A nanobody against a ribonuclease P protein component

The site on this ribonuclease P protein component from Acidithiobacillaceae mixes lysines and arginines with exposed nonpolar side chains across helices, strands and loops. A binder has to accommodate the positive charge while fitting the uncharged surface between. All structures and binding effects here are computed, and none is measured.

Target sequence: MTAKAQPHGFERRYRLRHKAEIRRTLSEGRKRSFPELACYVLANDRGFARLGLAVSRKVGNAVLRNRVKRRLREAFRQSPWRDQGKDLMVVAKPASAQGSYQTLSMRVDAVLRP

Starting nanobody: QVQLVESGGGLVQAGGSLRLSCAASGSGSGFDDSGWYRQAPGKQRELVAVIVEEDYIAYADSVEGRSTISSDNAKNTVYLQLSSLKPEDTAVYYCNARAKRNRYSPDLEDYWGQGTQVTVSS

This is the structural model for those sequences.
Amino acid sequence: MTAKAQPHGFERRYRLRHKAEIRRTLSEGRKRSFPELACYVLANDRGFARLGLAVSRKVGNAVLRNRVKRRLREAFRQSPWRDQGKDLMVVAKPASAQGSYQTLSMRVDAVLRP
Amino acid sequence: QVQLVESGGGLVQAGGSLRLSCAASGSGSGFDDSGWYRQAPGKQRELVAVIVEEDYIAYADSVEGRSTISSDNAKNTVYLQLSSLKPEDTAVYYCNARAKRNRYSPDLEDYWGQGTQVTVSS
């Protein structure tokens, strides 16, 4: 019998999902723009980082958009800076579909580190 | 470098509509992100609507369903259509745009217009 692995509640705590919080991050956060991503960062008081994603149809078809989402989530999950109290909203640009995982990971690390 | 000029404000009766415009002049790089904010007497400036990367739109809860933000990049202009106006919408409305501090920095700076008064009478 294979145990179901992952509690959704644990994954959900790291998601920036509520409209009001996303709006606040986009409007009050500091924007950093890279060729692949526009990143909006706002300090939080939670003691850990949260990630919100917007990957529009400009990036590509559904397969490409889902791949970009998965890579950004993995880059965030693997980041050594996940313990920073930062809300991060990432808006993917078309170049994100063509960038390497390493490049996306470097961008995520750059905006999360103190 | 970037100058923002709002227009379209005025006095309107409750239930009415207004279209606000924000024209940008100067260097032509500041409109990937733009937004509308408002400030009522005695209150802090608050977000009304934002459009980022010419693509993603977010609205404040107080205006969602009765406002539309849009842009016309050929005219370097952003618009806010407000409908079903209420007296609590009375405020000075400010246009905002973000542009890079310089071409070597990923950081953006905010630019603000002078504001346009919207007054909603009952």

Numbering is sequential along each chain and follows no antibody scheme. Edits are always in the binder, and the starting nanobody is the first lead.

Trial 1. D32E alters a CDR1 residue with no steady contact, and R98K a CDR3 residue that hydrogen-bonds to the backbone of target L26 and S27. Grafting both onto the current lead improves its predicted grip. E32 forms a salt bridge with target K31 and a hydrogen bond to S33, while K98 trades the backbone bonds for packing on K31. Binder Y37 now bonds to the target S27 backbone. Glutamate's extra reach plausibly helps, though the edits are not separated. Both carry forward.

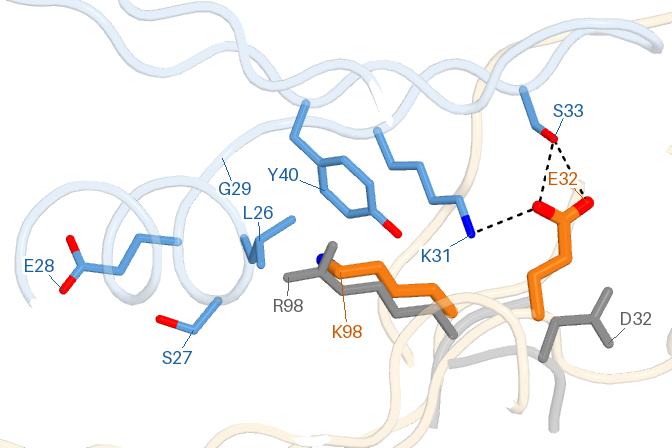
R98K and D32E near target L26, S27, K31 and S33, with old side chains gray, new ones orange and target residues blue. These views use one predicted model apiece and draw its polar contacts as dashes; a bond that most other predictions lack is treated as absent in the text.

Trial 2. Y59F changes a CDR2 residue whose backbone bonds to target R23, and K100E a CDR3 residue that grazes target S33. With these edits, predicted binding weakens sharply. F59 keeps the backbone bond, E100 has no steady partner, and binder L108 leaves target R32. These modest changes do not explain so large a loss.

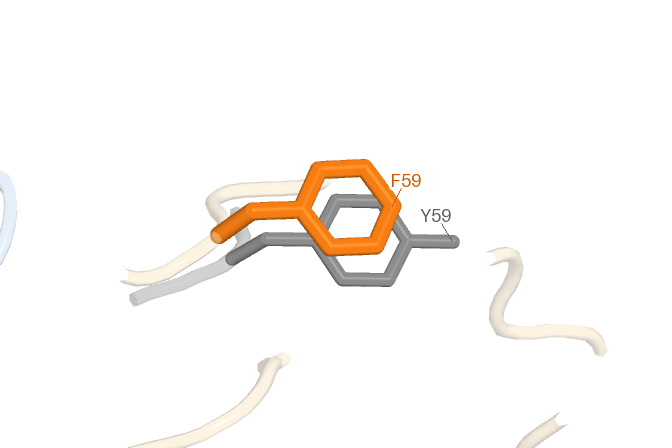
Y59F, with no target residue near enough to be drawn.

Trial 3. E53Y replaces a CDR2 glutamate that pairs with target K31 and rests on A38 and V91; D107A removes a CDR3 aspartate paired with target R32. This variant is predicted to bind far less tightly than the current lead. Y53 lies against target K93 and P94 instead, and A107 makes no lasting contact. Giving up both salt bridges is the likely cost.

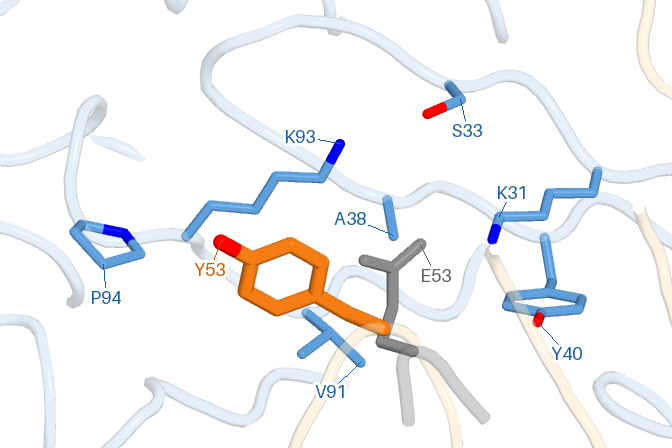
E53Y among target K31, A38, V91, K93 and P94.

Trial 4. D33E lengthens a CDR1 aspartate that pairs with target K31 and hydrogen-bonds to Y40. P106T changes a CDR3 proline that lies on target F34 and shares a backbone hydrogen bond with S33. Bearing these substitutions, the binder is expected to bind much less strongly. T106 preserves the proline's contacts, and E33 keeps Y40, but neither E33 nor binder E32 now pairs with target K31. The longer acid may disturb the arrangement around that lysine.

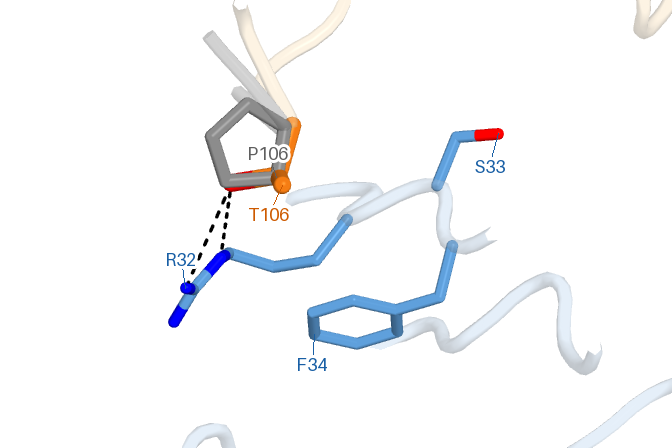
P106T beside target R32, S33 and F34.

Trial 5. Y56H replaces a CDR2 tyrosine resting on target L26, and P106K the proline at target S33 and F34. The pair likely disfavors complex formation, by computation. H56 only skims the target around A54 and V91. K106 loses the backbone bond and the F34 contact and approaches target R32, where like charges probably repel.

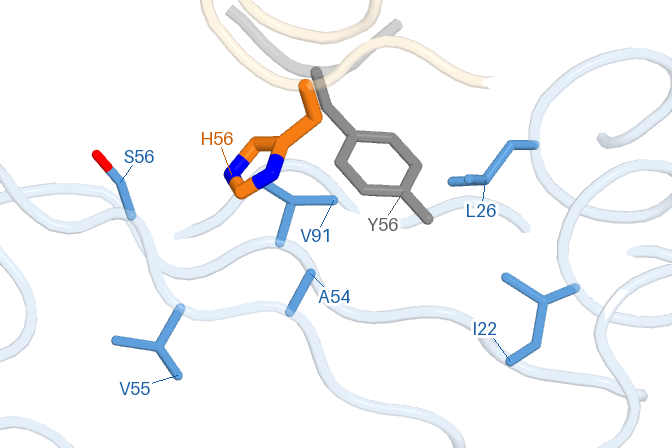
Y56H near target L26, A54, S56 and V91.

Trial 6. Y56L and P106V change the same residues, the tyrosine on target L26 and the proline at target S33 and F34. According to the structural model, they increase binding. L56 lightly touches target L26 and A54, and V106 retains the backbone bond and F34 packing. Aliphatic side chains suit these nonpolar neighbors, although no new contact accounts for the gain. Both edits enter the current lead.

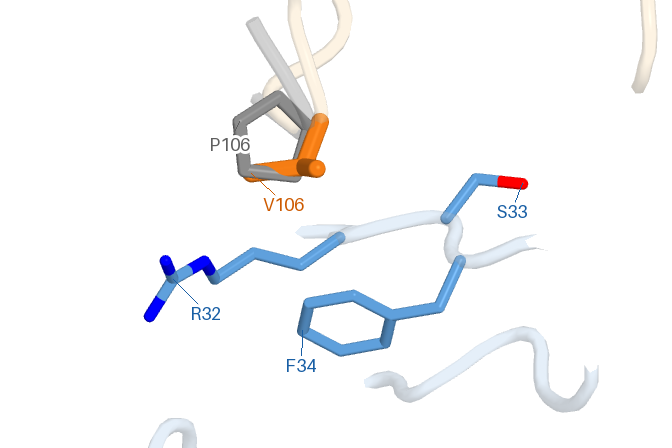
P106V beside target R32, S33 and F34.

Trial 7. D55L replaces a CDR2 aspartate hydrogen-bonded to target S56, and Y59W enlarges the residue whose backbone bonds to target R23. Adding these to the current lead loosens its modelled grip. W59 keeps its bond, but L55 can only rest against the serine, and binder E32 loses its bond to target S33. The missing polar contacts may explain the decline.

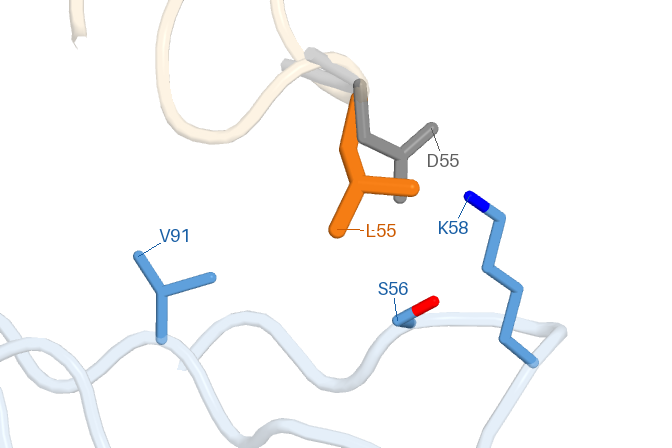
D55L near target S56, K58 and V91.

Trial 8. D33E again lengthens the aspartate at target K31 and Y40, now with S105P at a CDR3 position lacking steady contact. With this pair, computed binding falls steeply. P105 gains packing on target F34, but E33 and binder E53 both lose their bridges to target K31. The echo of trial 4 suggests that position 33 needs the shorter acid.

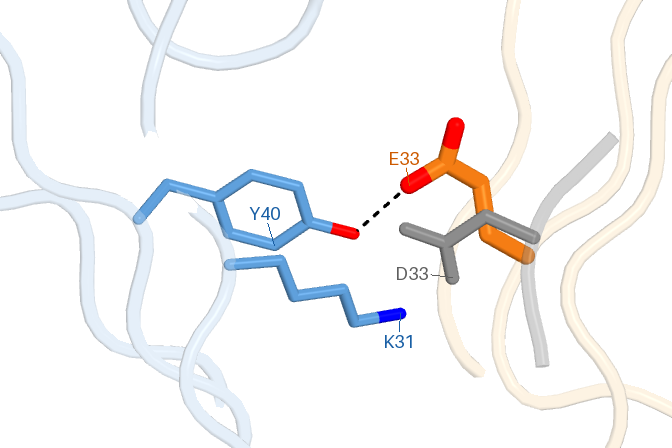
D33E beside target K31 and Y40.

Trial 9. K98F replaces the lysine lying against target K31, and S105N the serine with no regular partner. The variant is predicted to bind much less tightly than the current lead. The nanobody adopts a different pose, with F98 on target R71, E74 and Y101 and N105 still unengaged. The aromatic ring may fit the original site poorly, but the shift obscures any local cause.

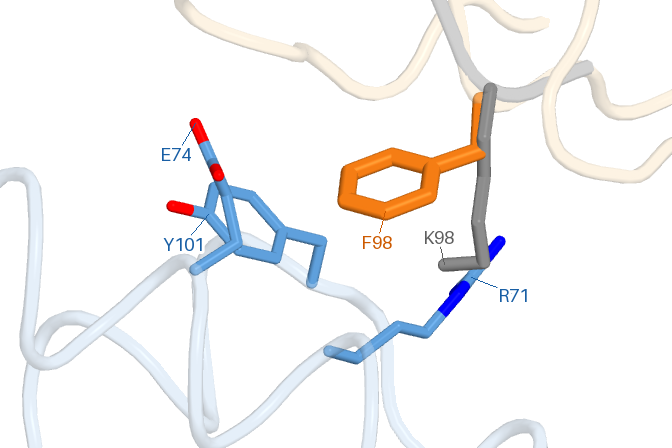
K98F near target R71, E74 and Y101, with the old binder laid onto the new pose.

Trial 10. E32D shortens the acid that engages target K31 and S33, and E54G removes a CDR2 side chain that brushes target K58. Carrying these substitutions, the binder is expected to bind less strongly. D32 hardly reaches K31, and G54 has no steady contact. As in trial 1, position 32 appears to need glutamate's length, although the glycine may also contribute.

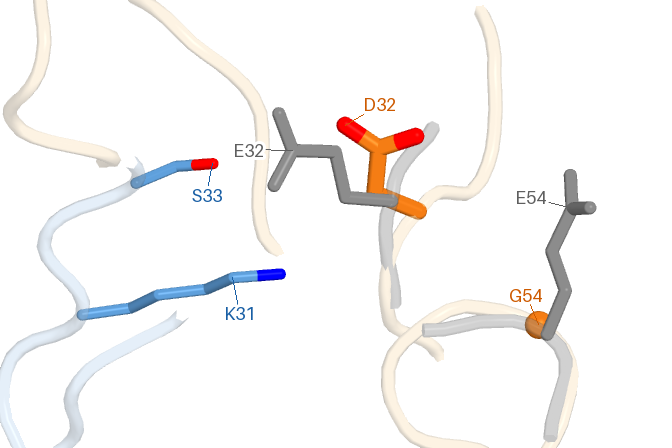
E32D beside target K31 and S33.

Trial 11. V52F enlarges a CDR2 valine resting on target L26 and Y40, and L56E puts an acid in place of the leucine grazing target L26 and A54. Modelling suggests that the pair strongly disfavors complex formation. F52 keeps the valine's partners, E56 finds none, and binder E53 lifts off target A38 and V91. Crowding by the ring or charge beside a nonpolar patch could be responsible.

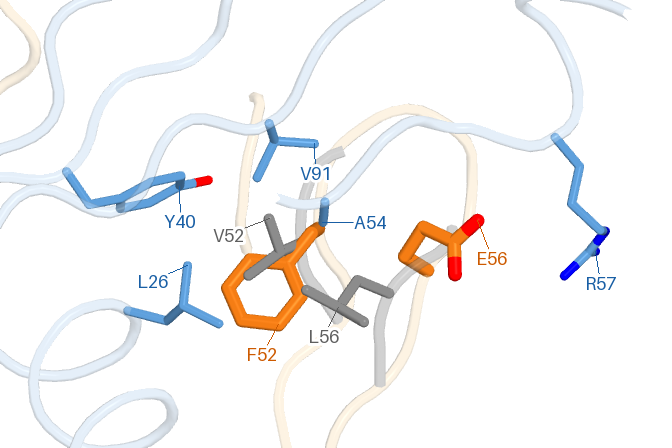
V52F and L56E near target L26, Y40, A54 and V91.

Trial 12. D33Y and E53I replace acids that both pair with target K31, the first also bonding to Y40 and the second resting on A38 and V91. In the structural model, they greatly decrease binding. Y33 lies on target L26, S27 and Y40, and I53 on V91 and K93. Nonpolar packing seems a poor substitute for salt bridges to K31.

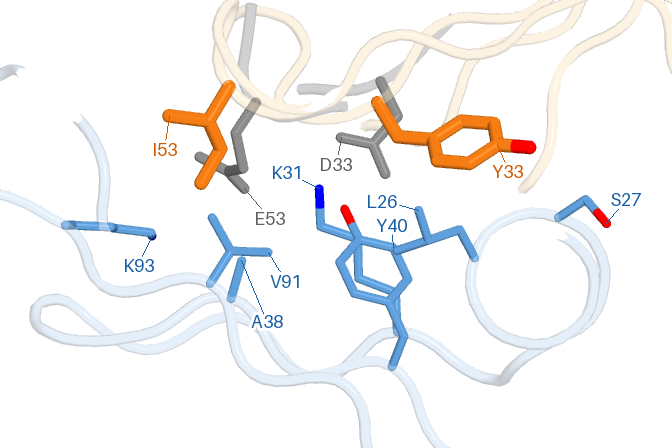
E53I and D33Y among target L26, K31, Y40, V91 and K93.

Trial 13. In CDR3, Y104R changes a residue without steady contact, and L108V shortens one that lies along target K31, R32 and S33. Grafting these onto the current lead tightens its predicted grip. R104 remains unengaged, while V108 keeps the packing and adds a backbone-to-backbone hydrogen bond with target K31. The smaller side chain may let the main chains approach, though its effect is not isolated. Both edits are retained.

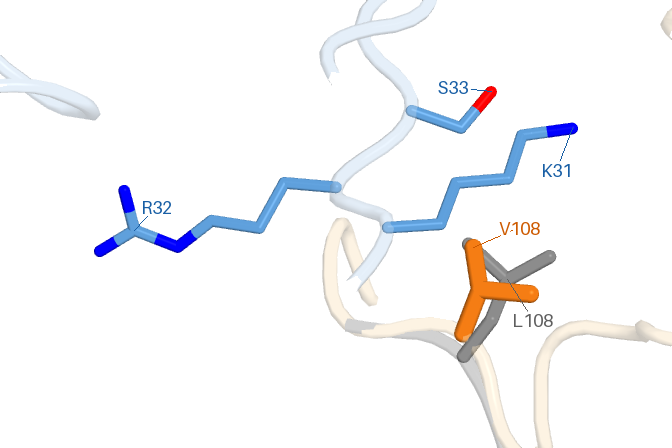
L108V along target K31, R32 and S33.

Trial 14. E53A truncates the glutamate at target K31, A38 and V91, and S105T changes a serine that now brushes target S33. With these edits, predicted binding weakens. A53 only grazes its neighbors, T105 has no steady contact, and binder D55 loses its bond to target S56. Alanine supplies neither glutamate's charge nor its reach, which probably matters.

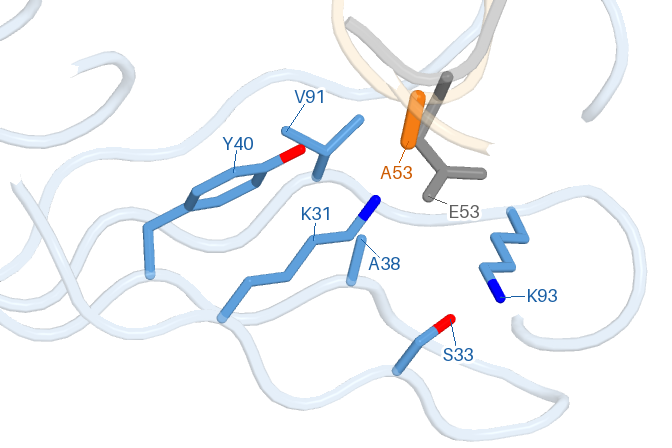
E53A near target K31, A38, Y40 and V91.

Trial 15. E53L replaces the same glutamate, paired with target K31, and D55K reverses the charge of the aspartate at target S56 and K58. The variant is computed to bind far less tightly than the current lead. No reliable pose emerges, so contacts cannot be assigned. Removing acids and adding a lysine opposite a basic surface is a plausible cause.

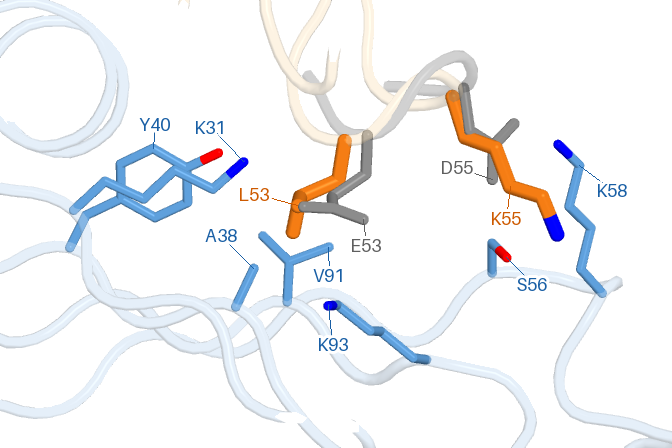
E53L and D55K near target K31, S56, K58 and V91, with the variant laid onto the earlier design's pose.

Trial 16. E53D shortens the acid spanning target K31, A38 and V91, and D55V replaces the aspartate at target S56 and K58. With these substitutions, the binder is expected to bind much less strongly. D53 keeps the salt bridge but loses the packing, and V55 rests on target S56 and V91 without a hydrogen bond. Charge at position 53 thus seems insufficient when these other contacts go.

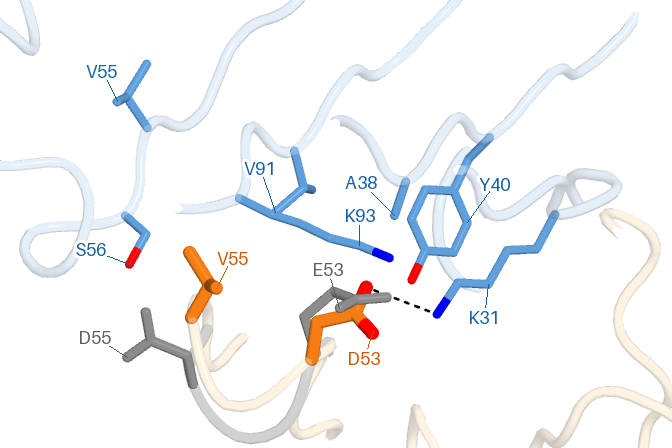
E53D and D55V near target K31, A38, S56 and V91.

Trial 17. E53Y and D55V again replace the acids engaging target K31 and S56. The pair is predicted to strongly disfavor complex formation. Y53 moves to target S56, K93 and P94, and V55 merely touches S56. Binder K100 and V108 also lose their bonds to the target backbone, suggesting that the disturbance spreads to CDR3.

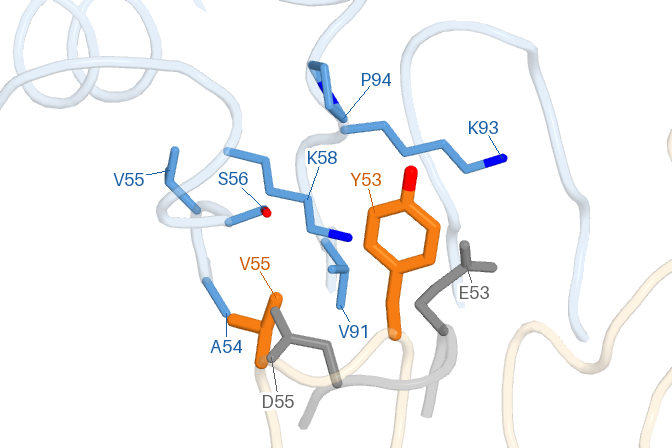
E53Y and D55V near target S56, K58, K93 and P94.

The best design is that of trial 13, carrying D32E, Y56L, R98K, Y104R, V106 in place of proline (P106V) and L108V. Its modelled interface is confident, and its predicted binding is far better than that of the start.

Final nanobody: QVQLVESGGGLVQAGGSLRLSCAASGSGSGFEDSGWYRQAPGKQRELVAVIVEEDLIAYADSVEGRSTISSDNAKNTVYLQLSSLKPEDTAVYYCNAKAKRNRRSVDVEDYWGQGTQVTVSS

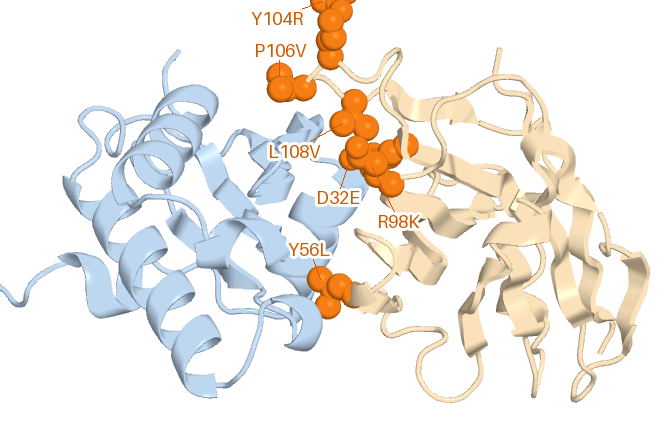
The final complex, with the target pale blue, the binder pale orange and side chains that differ from the start as orange spheres.

The predictions favor a binder that surrounds target K31 with acids of the proper length: glutamate at 32, aspartate at 33, which also bonds to target Y40, and glutamate at 53, which also covers target A38 and V91. Binder D55 supplies a hydrogen bond to target S56, and D107 pairs with target R30 and R32. Framework D61 and E64, never varied, meet target R23 and K19. Aliphatic side chains are favored at 52 and 56 near target L26, and valines at 106 and 108, where CDR3 bonds backbone to backbone with the target strand. The lysines at 98 and 100 rest on that same strand.

Because edits came in pairs, individual preferences remain inferences. The predictions argue against removing or resizing the acids around target K31, placing lysine at 55 or 106, putting aromatic bulk at 52 or 98, and adding acids at 56 or 100, where they find no partner.